Designing a nanobody against ClpS

A tyrosine on a short loop between two helices is the landmark of this site, and three side chains of the starting binder gather around it. The target is ClpS from Actinomycetes, an adapter protein of the ATP-dependent Clp protease, and the binder is a 123-residue nanobody. Nothing here is measured: every structure and every outcome is a prediction.

Target sequence: MSVAIAEPIARTDRLDDQDSTWTTVVWDDPVNLMDYVTMVFMRYFGYPRERATQLMIQVHNQGRATVAEGSKEEMEVAVHAMHGYGLQASVEKGGQE

Starting nanobody: QLQLVESGGGLVQAGGSLRLSCTASGFTIIMGWFRQGPGKEREFVASIIRFDGSTYYADSVKGRFTISRDNAKNTLYLQMNSLKSEDTAVYYCAAGIEGLYFEGPEEEDYDYWGKGTRVTVSS

In silico complex, binder last:
């Protein structure tokens, strides 16, 4: 099956809400193999290989990547899962609001 | 147990448009649409991933169909434009609630399925 990853389009018809989204950030580390990191992103977040590979490359090239967004609770659970896989991860408050 | 309820199917002229909806009763990691035409195997149409909003489309619908989701309403949409007679099918909403997927939007990645909504495209 052929797939493409598209940039999400911002919604402009919703009421402005000051609530912030939260993100899970994964950090580069010298221990984990690139293929392993890719597999973790596929397994936990459900990403296809192409997207998981893009994120893994971003981690290695830029030292970090934002790998998910959502509620604070969801992102804390995701960070805990990343730690269980042996990856370095943290929760960050996303966006400007 | 997660429930998926589709709506929006119906009869539409070729070249027309239709929007399908699917409401989920709980948390999902991946949601997607599959369809089964008369005498055919069920096939993937489109999917969207909760954690980054990325979307995936079958080649046969790319450029004509748009998948999206509304997290506040727990609702998945499929906007179908430029409809053709070969788009006639029962469309199924599907969802996965665990992140153990390896190959992207395959049927085995979806644990829950709706009952389907029928789309008929007439000439």
């Amino acid at each position: 099956m052929s797939v493409a990853i598209a940039e999400p389009i911002a919604r402009t018809d919703r009421l402005d809400d000051q609530d912030s989204t939260w993100t899970t950030v994964v950090w580069d580390d010298p221990v984990n193999l690139m293929d392993y990191v890719t597999m973790v992103f596929m397994r936990y977040f459900g990403y296809p290989r192409e997207r998981a590979t893009q994120l893994m490359i971003q981690v290695h090239n830029q030292g970090r990547a934002t790998v998910a967004e959502g509620s604070k609770e969801e992102m804390e659970v995701a960070v805990h899962a990343m730690h269980g896989y042996g990856l370095q991860a943290s929760v960050e408050k996303g966006g400007q609001e | 147990q997660l429930q998926l309820v589709e709506s929006g199917g119906g009869l539409v002229q070729a070249g027309g448009s239709l929007r399908l909806s699917c409401t989920a009763s709980g948390f999902t990691i991946i949601m997607g649409w599959f369809r089964q035409g008369p005498g055919k195997e069920r096939e993937f149409v489109a999917s969207i991933i909760r954690f980054d909003g990325s979307t995936y489309y079958a080649d046969s619908v790319k450029g004509r169909f748009t998948i999206s989701r509304d997290n506040a309403k727990n609702t998945l949409y499929l906007q179908m434009n430029s409809l053709k007679s070969e788009d006639t099918a029962v469309y199924y909403c599907a969802a996965g609630i665990e992140g153990l997927y390896f190959e992207g939007p395959e049927e085995e990645d979806y644990d829950y399925w709706g009952k389907g909504t029928r789309v008929t495209v007439s000439s």

Numbering runs sequentially along each chain and follows no antibody scheme. The landmark is target Y47, touched by binder I49, F51 and D52. Each round mutates the template, meaning the best design so far, and only a variant that improves on it is carried forward.

Round 1. Once R50→K is made, the predicted interaction with the target is weakened. Binder R50 forms a salt bridge with target E74, on a helix, whereas the lysine variant cannot be placed reliably. Lysine keeps the charge, so arginine's reach or its broad hydrogen-bonding head probably matters.

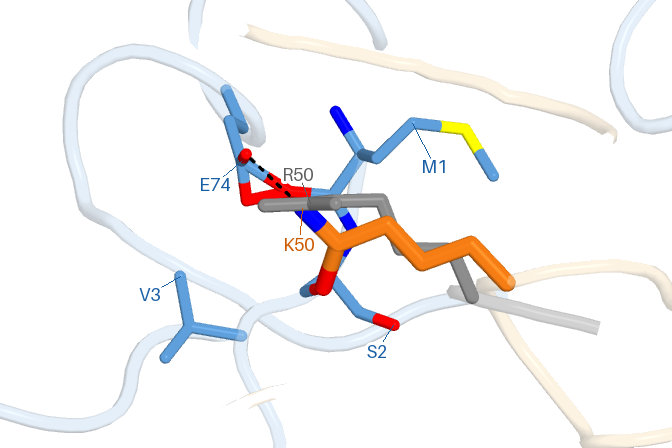
R50→K is shown with target M1, S2, V3 and E74, with the old side chain in gray, the new one in orange and target residues in blue. In every panel, a dashed line is a polar contact in that particular model; only those that persist from model to model count as bonds in the text.

Round 2. Together, F51→Y, D52→L and Y101→Q are expected to leave the nanobody less able to bind. Binder F51 rests against target F45, Y47, A68 and M75, binder D52 pairs with target R51, and binder Y101 only grazes the surface. No dependable pose emerges. Losing the D52 salt bridge is a plausible cost, but the three mutations cannot be separated.

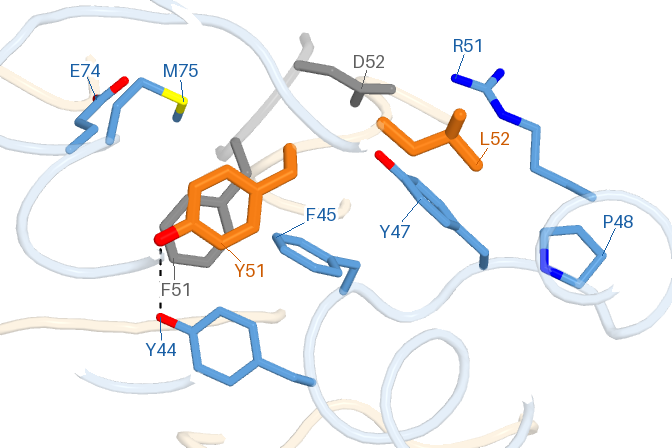
F51→Y and D52→L are shown with target F45, Y47, R51 and M75.

Round 3. Set against the template, F27→R is predicted to underperform. Binder F27 lies against target E74. An arginine might seem a natural partner for that glutamate, but the variant has no trustworthy pose. One possibility is that it competes with binder R50, which already pairs with the charge.

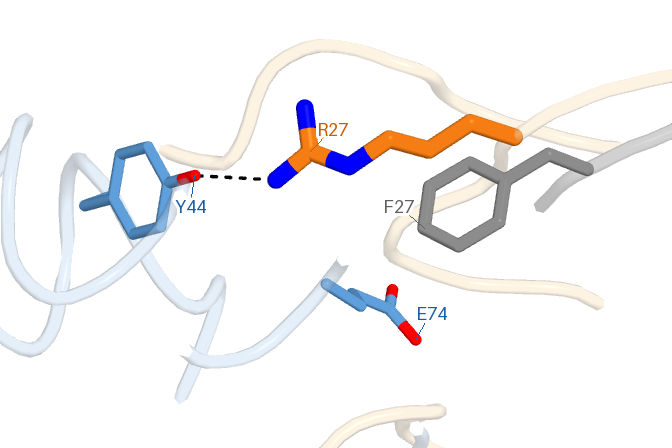
F27→R is shown with target Y44 and E74.

Round 4. With I49→V, L100→D and Y101→D, predicted affinity decreases. Binder I49 touches target Y47, and the backbone of binder L100 hydrogen-bonds to that of target R43. The variant's placement is uncertain. Valine offers less surface and two aspartates are costly to shield from water, so either could contribute.

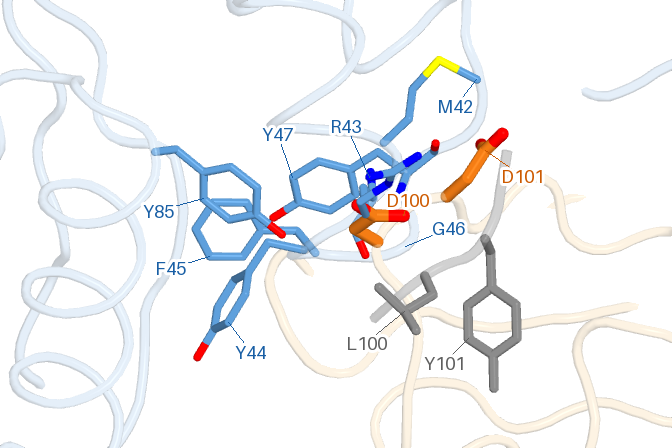
L100→D and Y101→D are laid onto the template's pose beside target M42 through Y47.

Round 5. Once T55→M and Y101→F are made, the modelled interaction stays about the same. Binder M55 reaches target I9 where threonine had no lasting contact, and binder F101 meets target G46 where tyrosine brushed M42 and R43. The pose shifts, and binder F44 gains target V3. New contacts need not mean a better design, and the template stands.

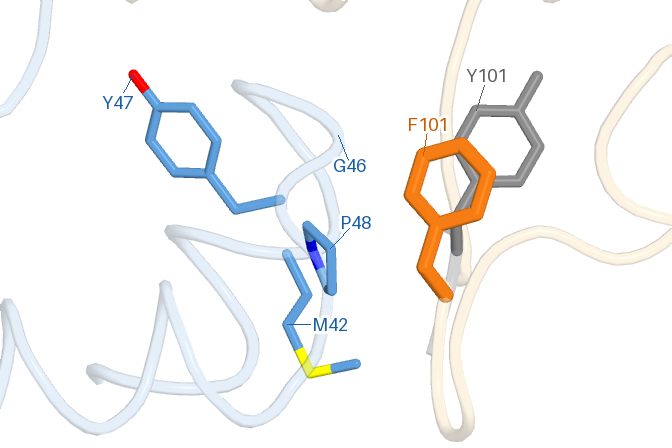
Y101→F is shown with target M42, G46, Y47 and P48, with the old binder laid onto the new pose.

Round 6. L100→Y is expected to leave the nanobody better able to bind. Leucine offers a backbone hydrogen bond to target R43. In a shifted pose, tyrosine bonds backbone to backbone with target M42, lies against target G46 and hydrogen-bonds to its backbone. Glycine leaves its main chain exposed, which probably suits a flat ring with a polar tip. This variant becomes the template.

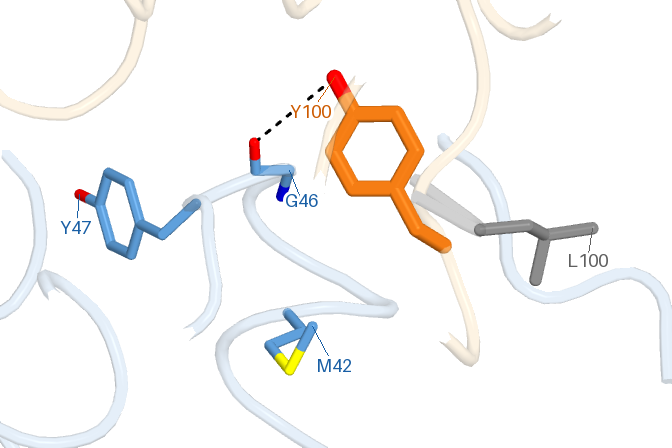
L100→Y is shown with target M42, G46 and Y47, with the old binder laid onto the new pose.

Round 7. Against the new template, Y101→L is predicted to fall far short. Binder Y101 now leans on target M39 and R43 and hydrogen-bonds to the latter, while the leucine variant finds no convincing pose. A branched side chain may be a poor substitute for a ring lying along an arginine.

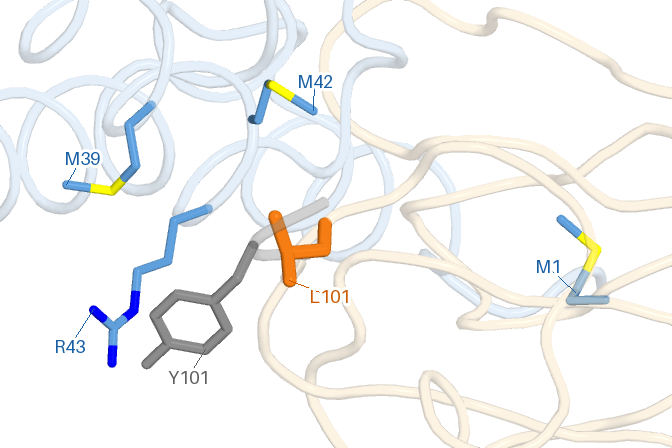
Y101→L is shown with target M39, M42 and R43.

Round 8. The Y100→A variant's computed affinity drops sharply. Alanine has neither the ring nor the hydroxyl that binder Y100 brings to target G46, and no reliable pose remains. Since alanine could still make a backbone bond to target M42, the side chain appears to be what counts.

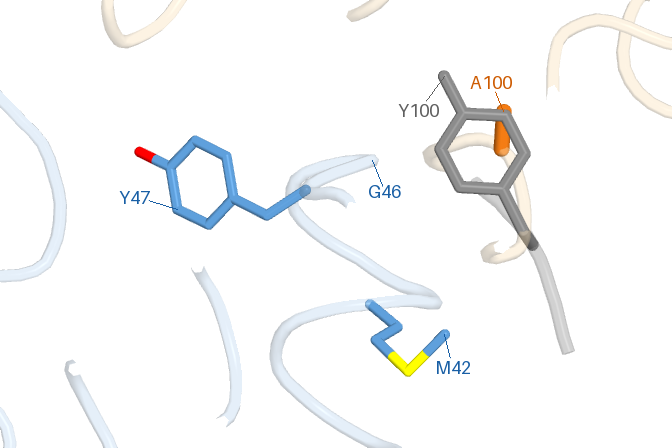
Y100→A is shown with target M42, G46 and Y47.

Round 9. Once G99→A is made, the predicted interaction is severely undermined. Binder G99 makes a main-chain hydrogen bond with target R43, and with one added methyl the nanobody cannot be placed with confidence. The close approach may leave little room, or the loop may need backbone angles that favor glycine.

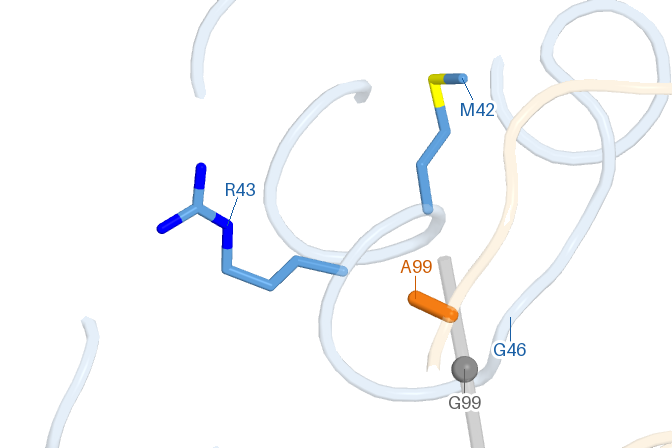
G99→A is shown with target M42, R43 and G46.

Round 10. Pairing F27→L with F51→W is expected to leave the nanobody far less able to bind. Binder F27 now only skims target E74, but binder F51 nestles among target F45, A68, E74 and M75, its backbone bonded to that of E69. Tryptophan may be too bulky there, though the second mutation and an unresolved pose leave that open.

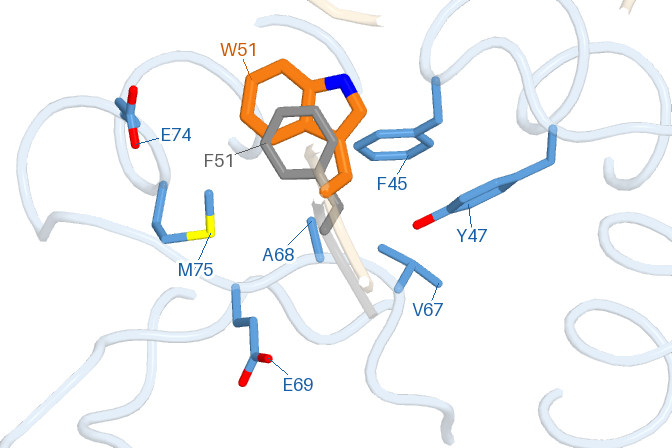
F51→W is shown with target F45, A68, E69, E74 and M75.

Round 11. F51→L alone is predicted to underperform the template by a wide margin. The ring that meets target F45, A68 and M75 is gone, and so is any dependable pose. Leucine is hydrophobic too, which suggests that this patch needs aromatic shape as well.

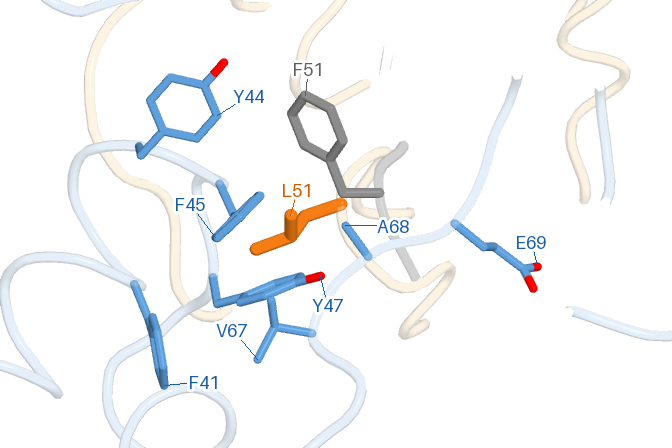
F51→L is laid onto the template's pose beside target F45, Y47, A68 and E69.

Round 12. With F51→L, S54→V and Y100→W, modelled affinity falls steeply. Binder S54 has no stable contact, but the other mutations replace the rings facing target F45 and G46, and the pose is uncertain. Because F51→L is very damaging alone, we learn little about its companions.

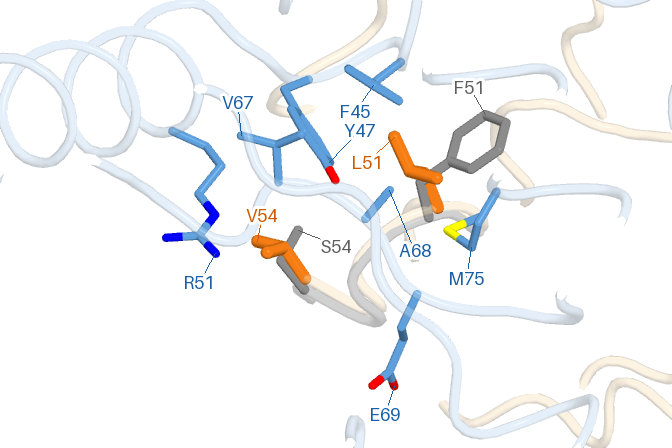
F51→L and S54→V are laid onto the template's pose beside target F45, Y47, R51 and A68.

Round 13. Once F51→Y and F102→G are made, the predicted interaction is strengthened. Binder Y51 keeps target F45, A68, E74 and the backbone bond to E69, but loses M75. Binder residue 102 only grazes target M42 and R49 before and after, while binder E103 gains contact with R49. Glycine may let the loop settle, but neither mutation is isolated. Both enter the template, so tyrosine at 51, part of the losing set in round 2, is acceptable in this setting.

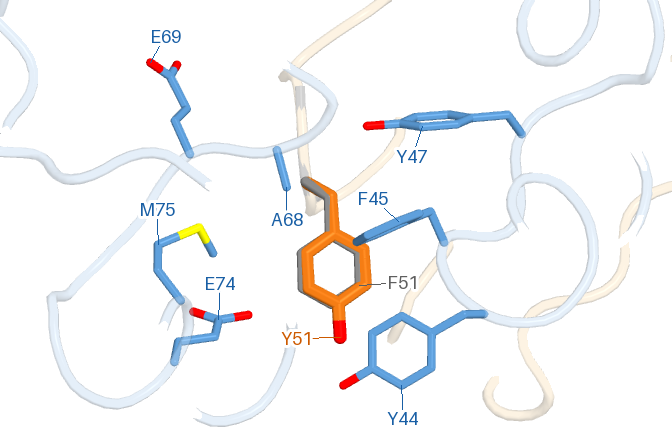
F51→Y is shown with target F45, A68, E69, E74 and M75.

Round 14. Y51→V is expected to leave the nanobody much less able to bind. Short, branched valine probably cannot span target F45, A68 and E74 as the ring does. As with leucine, no credible pose appears.

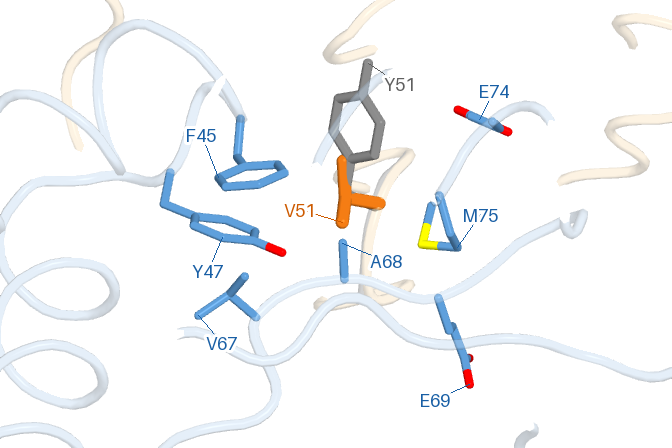
Y51→V is laid onto the template's pose beside target F45, A68, E69 and E74.

Round 15. The set T55→A, G96→A and Y101→F is predicted to outperform the template. Binder Y101 by now only brushes target M42 and R49, whereas F101 lies against target R43, although binder E103 loses its packing with R49. Binder positions 55 and 96 hold no steady contact before or after, so contacts cannot explain any part they play. All three mutations join the template.

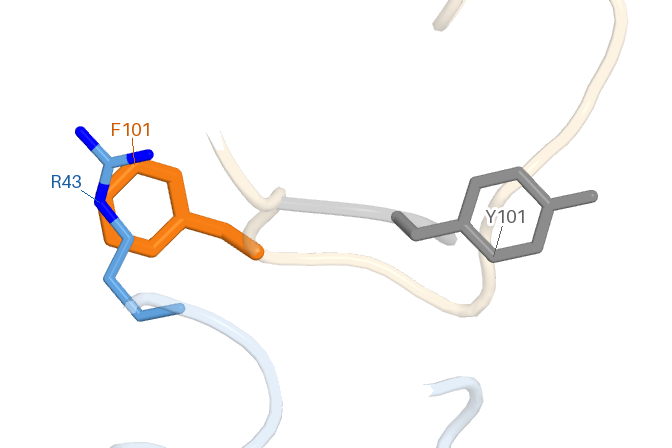
Y101→F is shown with target R43, with the old binder laid onto the new pose.

Round 16. With F27→I, Y51→S and Y100→F, computed affinity decreases greatly. Binder F27 is marginal, but serine removes the ring beside target F45, and phenylalanine lacks the hydroxyl that presumably bonds to target G46. The variant has no reliable placement. Rounds 11 and 14 make position 51 the likeliest cause, so the hydroxyl's worth remains unsettled.

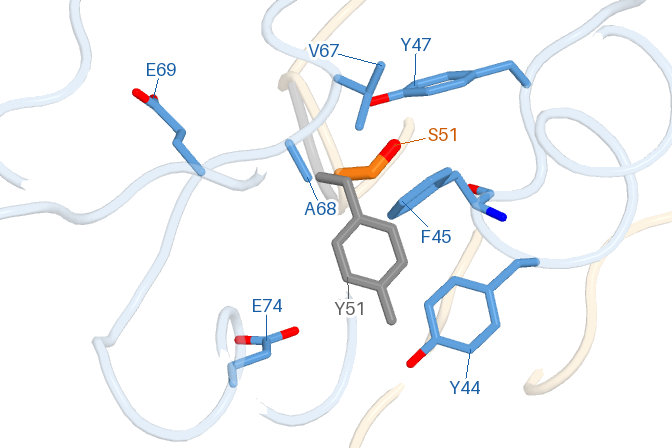
Y51→S is laid onto the template's pose beside target F45, A68, E69 and E74.

Round 17. Once G99→N and G104→M are made, the modelled interaction is badly undermined. Binder N99 trades glycine's main-chain pairing for another hydrogen bond to the backbone of target R43, and presses on R43 and Y44. Binder M104 meets target P48, which glycine hardly reached, and in the shifted pose binder Y51 gains target Y47. The added contacts do not explain the loss, though round 9 also suggests that a side chain at 99 is unwelcome.

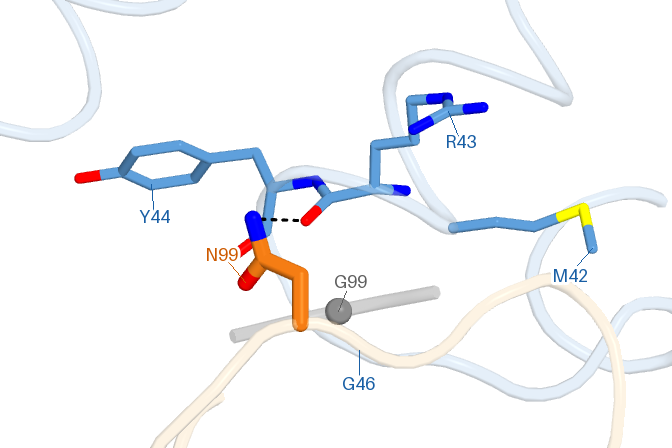
G99→N is shown with target M42, R43, Y44 and G46.

Round 18. Together, S54→T and F101→Y are expected to leave the nanobody less able to bind. Binder residue 54 moves its glancing contact from target Y47 to R51, and binder Y101 stays against target R43 while adding a hydrogen bond. As the pose shifts, binder Y51 gains target M75 and binder P105 gains target P48. These contacts give no clear reason for the decline.

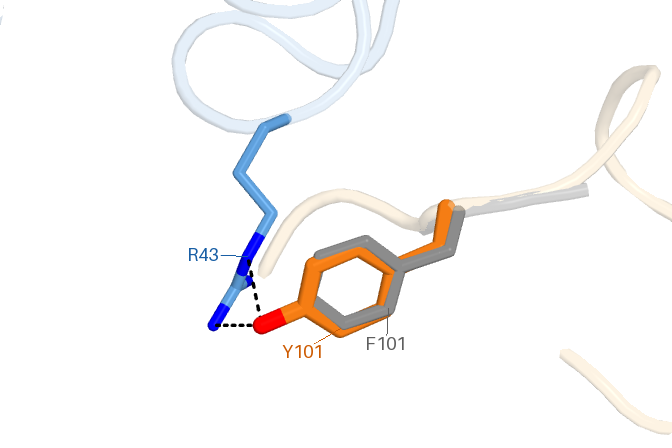
F101→Y is shown with target R43.

The best design is the template from round 15, carrying F51→Y, T55→A, G96→A, L100→Y, Y101→F and F102→G. It is predicted to be far better than the start, and its interface is modelled with moderate confidence.

Final nanobody: QLQLVESGGGLVQAGGSLRLSCTASGFTIIMGWFRQGPGKEREFVASIIRYDGSAYYADSVKGRFTISRDNAKNTLYLQMNSLKSEDTAVYYCAAAIEGYFGEGPEEEDYDYWGKGTRVTVSS

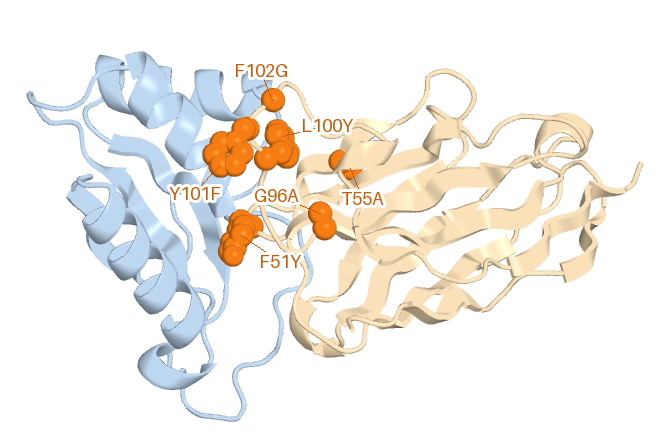
The whole final complex is shown with the target in pale blue, the binder in pale orange and side chains that differ from the start as orange spheres.

The predictions favor a binder that grips ClpS with two segments. In the first, binder position 51 needs phenylalanine or tyrosine against target F45, A68 and E74, with its backbone bonded to target E69. Around it, binder R50 and D52 form salt bridges with target E74 and R51 respectively, while binder I30, I49 and Y56 cover target G46, Y47 and P48.

In the second segment, the predictions favor glycine at binder 99 against the backbone of target R43, tyrosine at 100 over target M42 and G46, and an aromatic ring at 101 along target R43, with phenylalanine tentatively preferred. Binder E103 adds a salt bridge to target R49. They argue against lysine at binder 50, arginine at 27, a side chain at 99, and small or aliphatic replacements for the rings at 51, 100 and 101.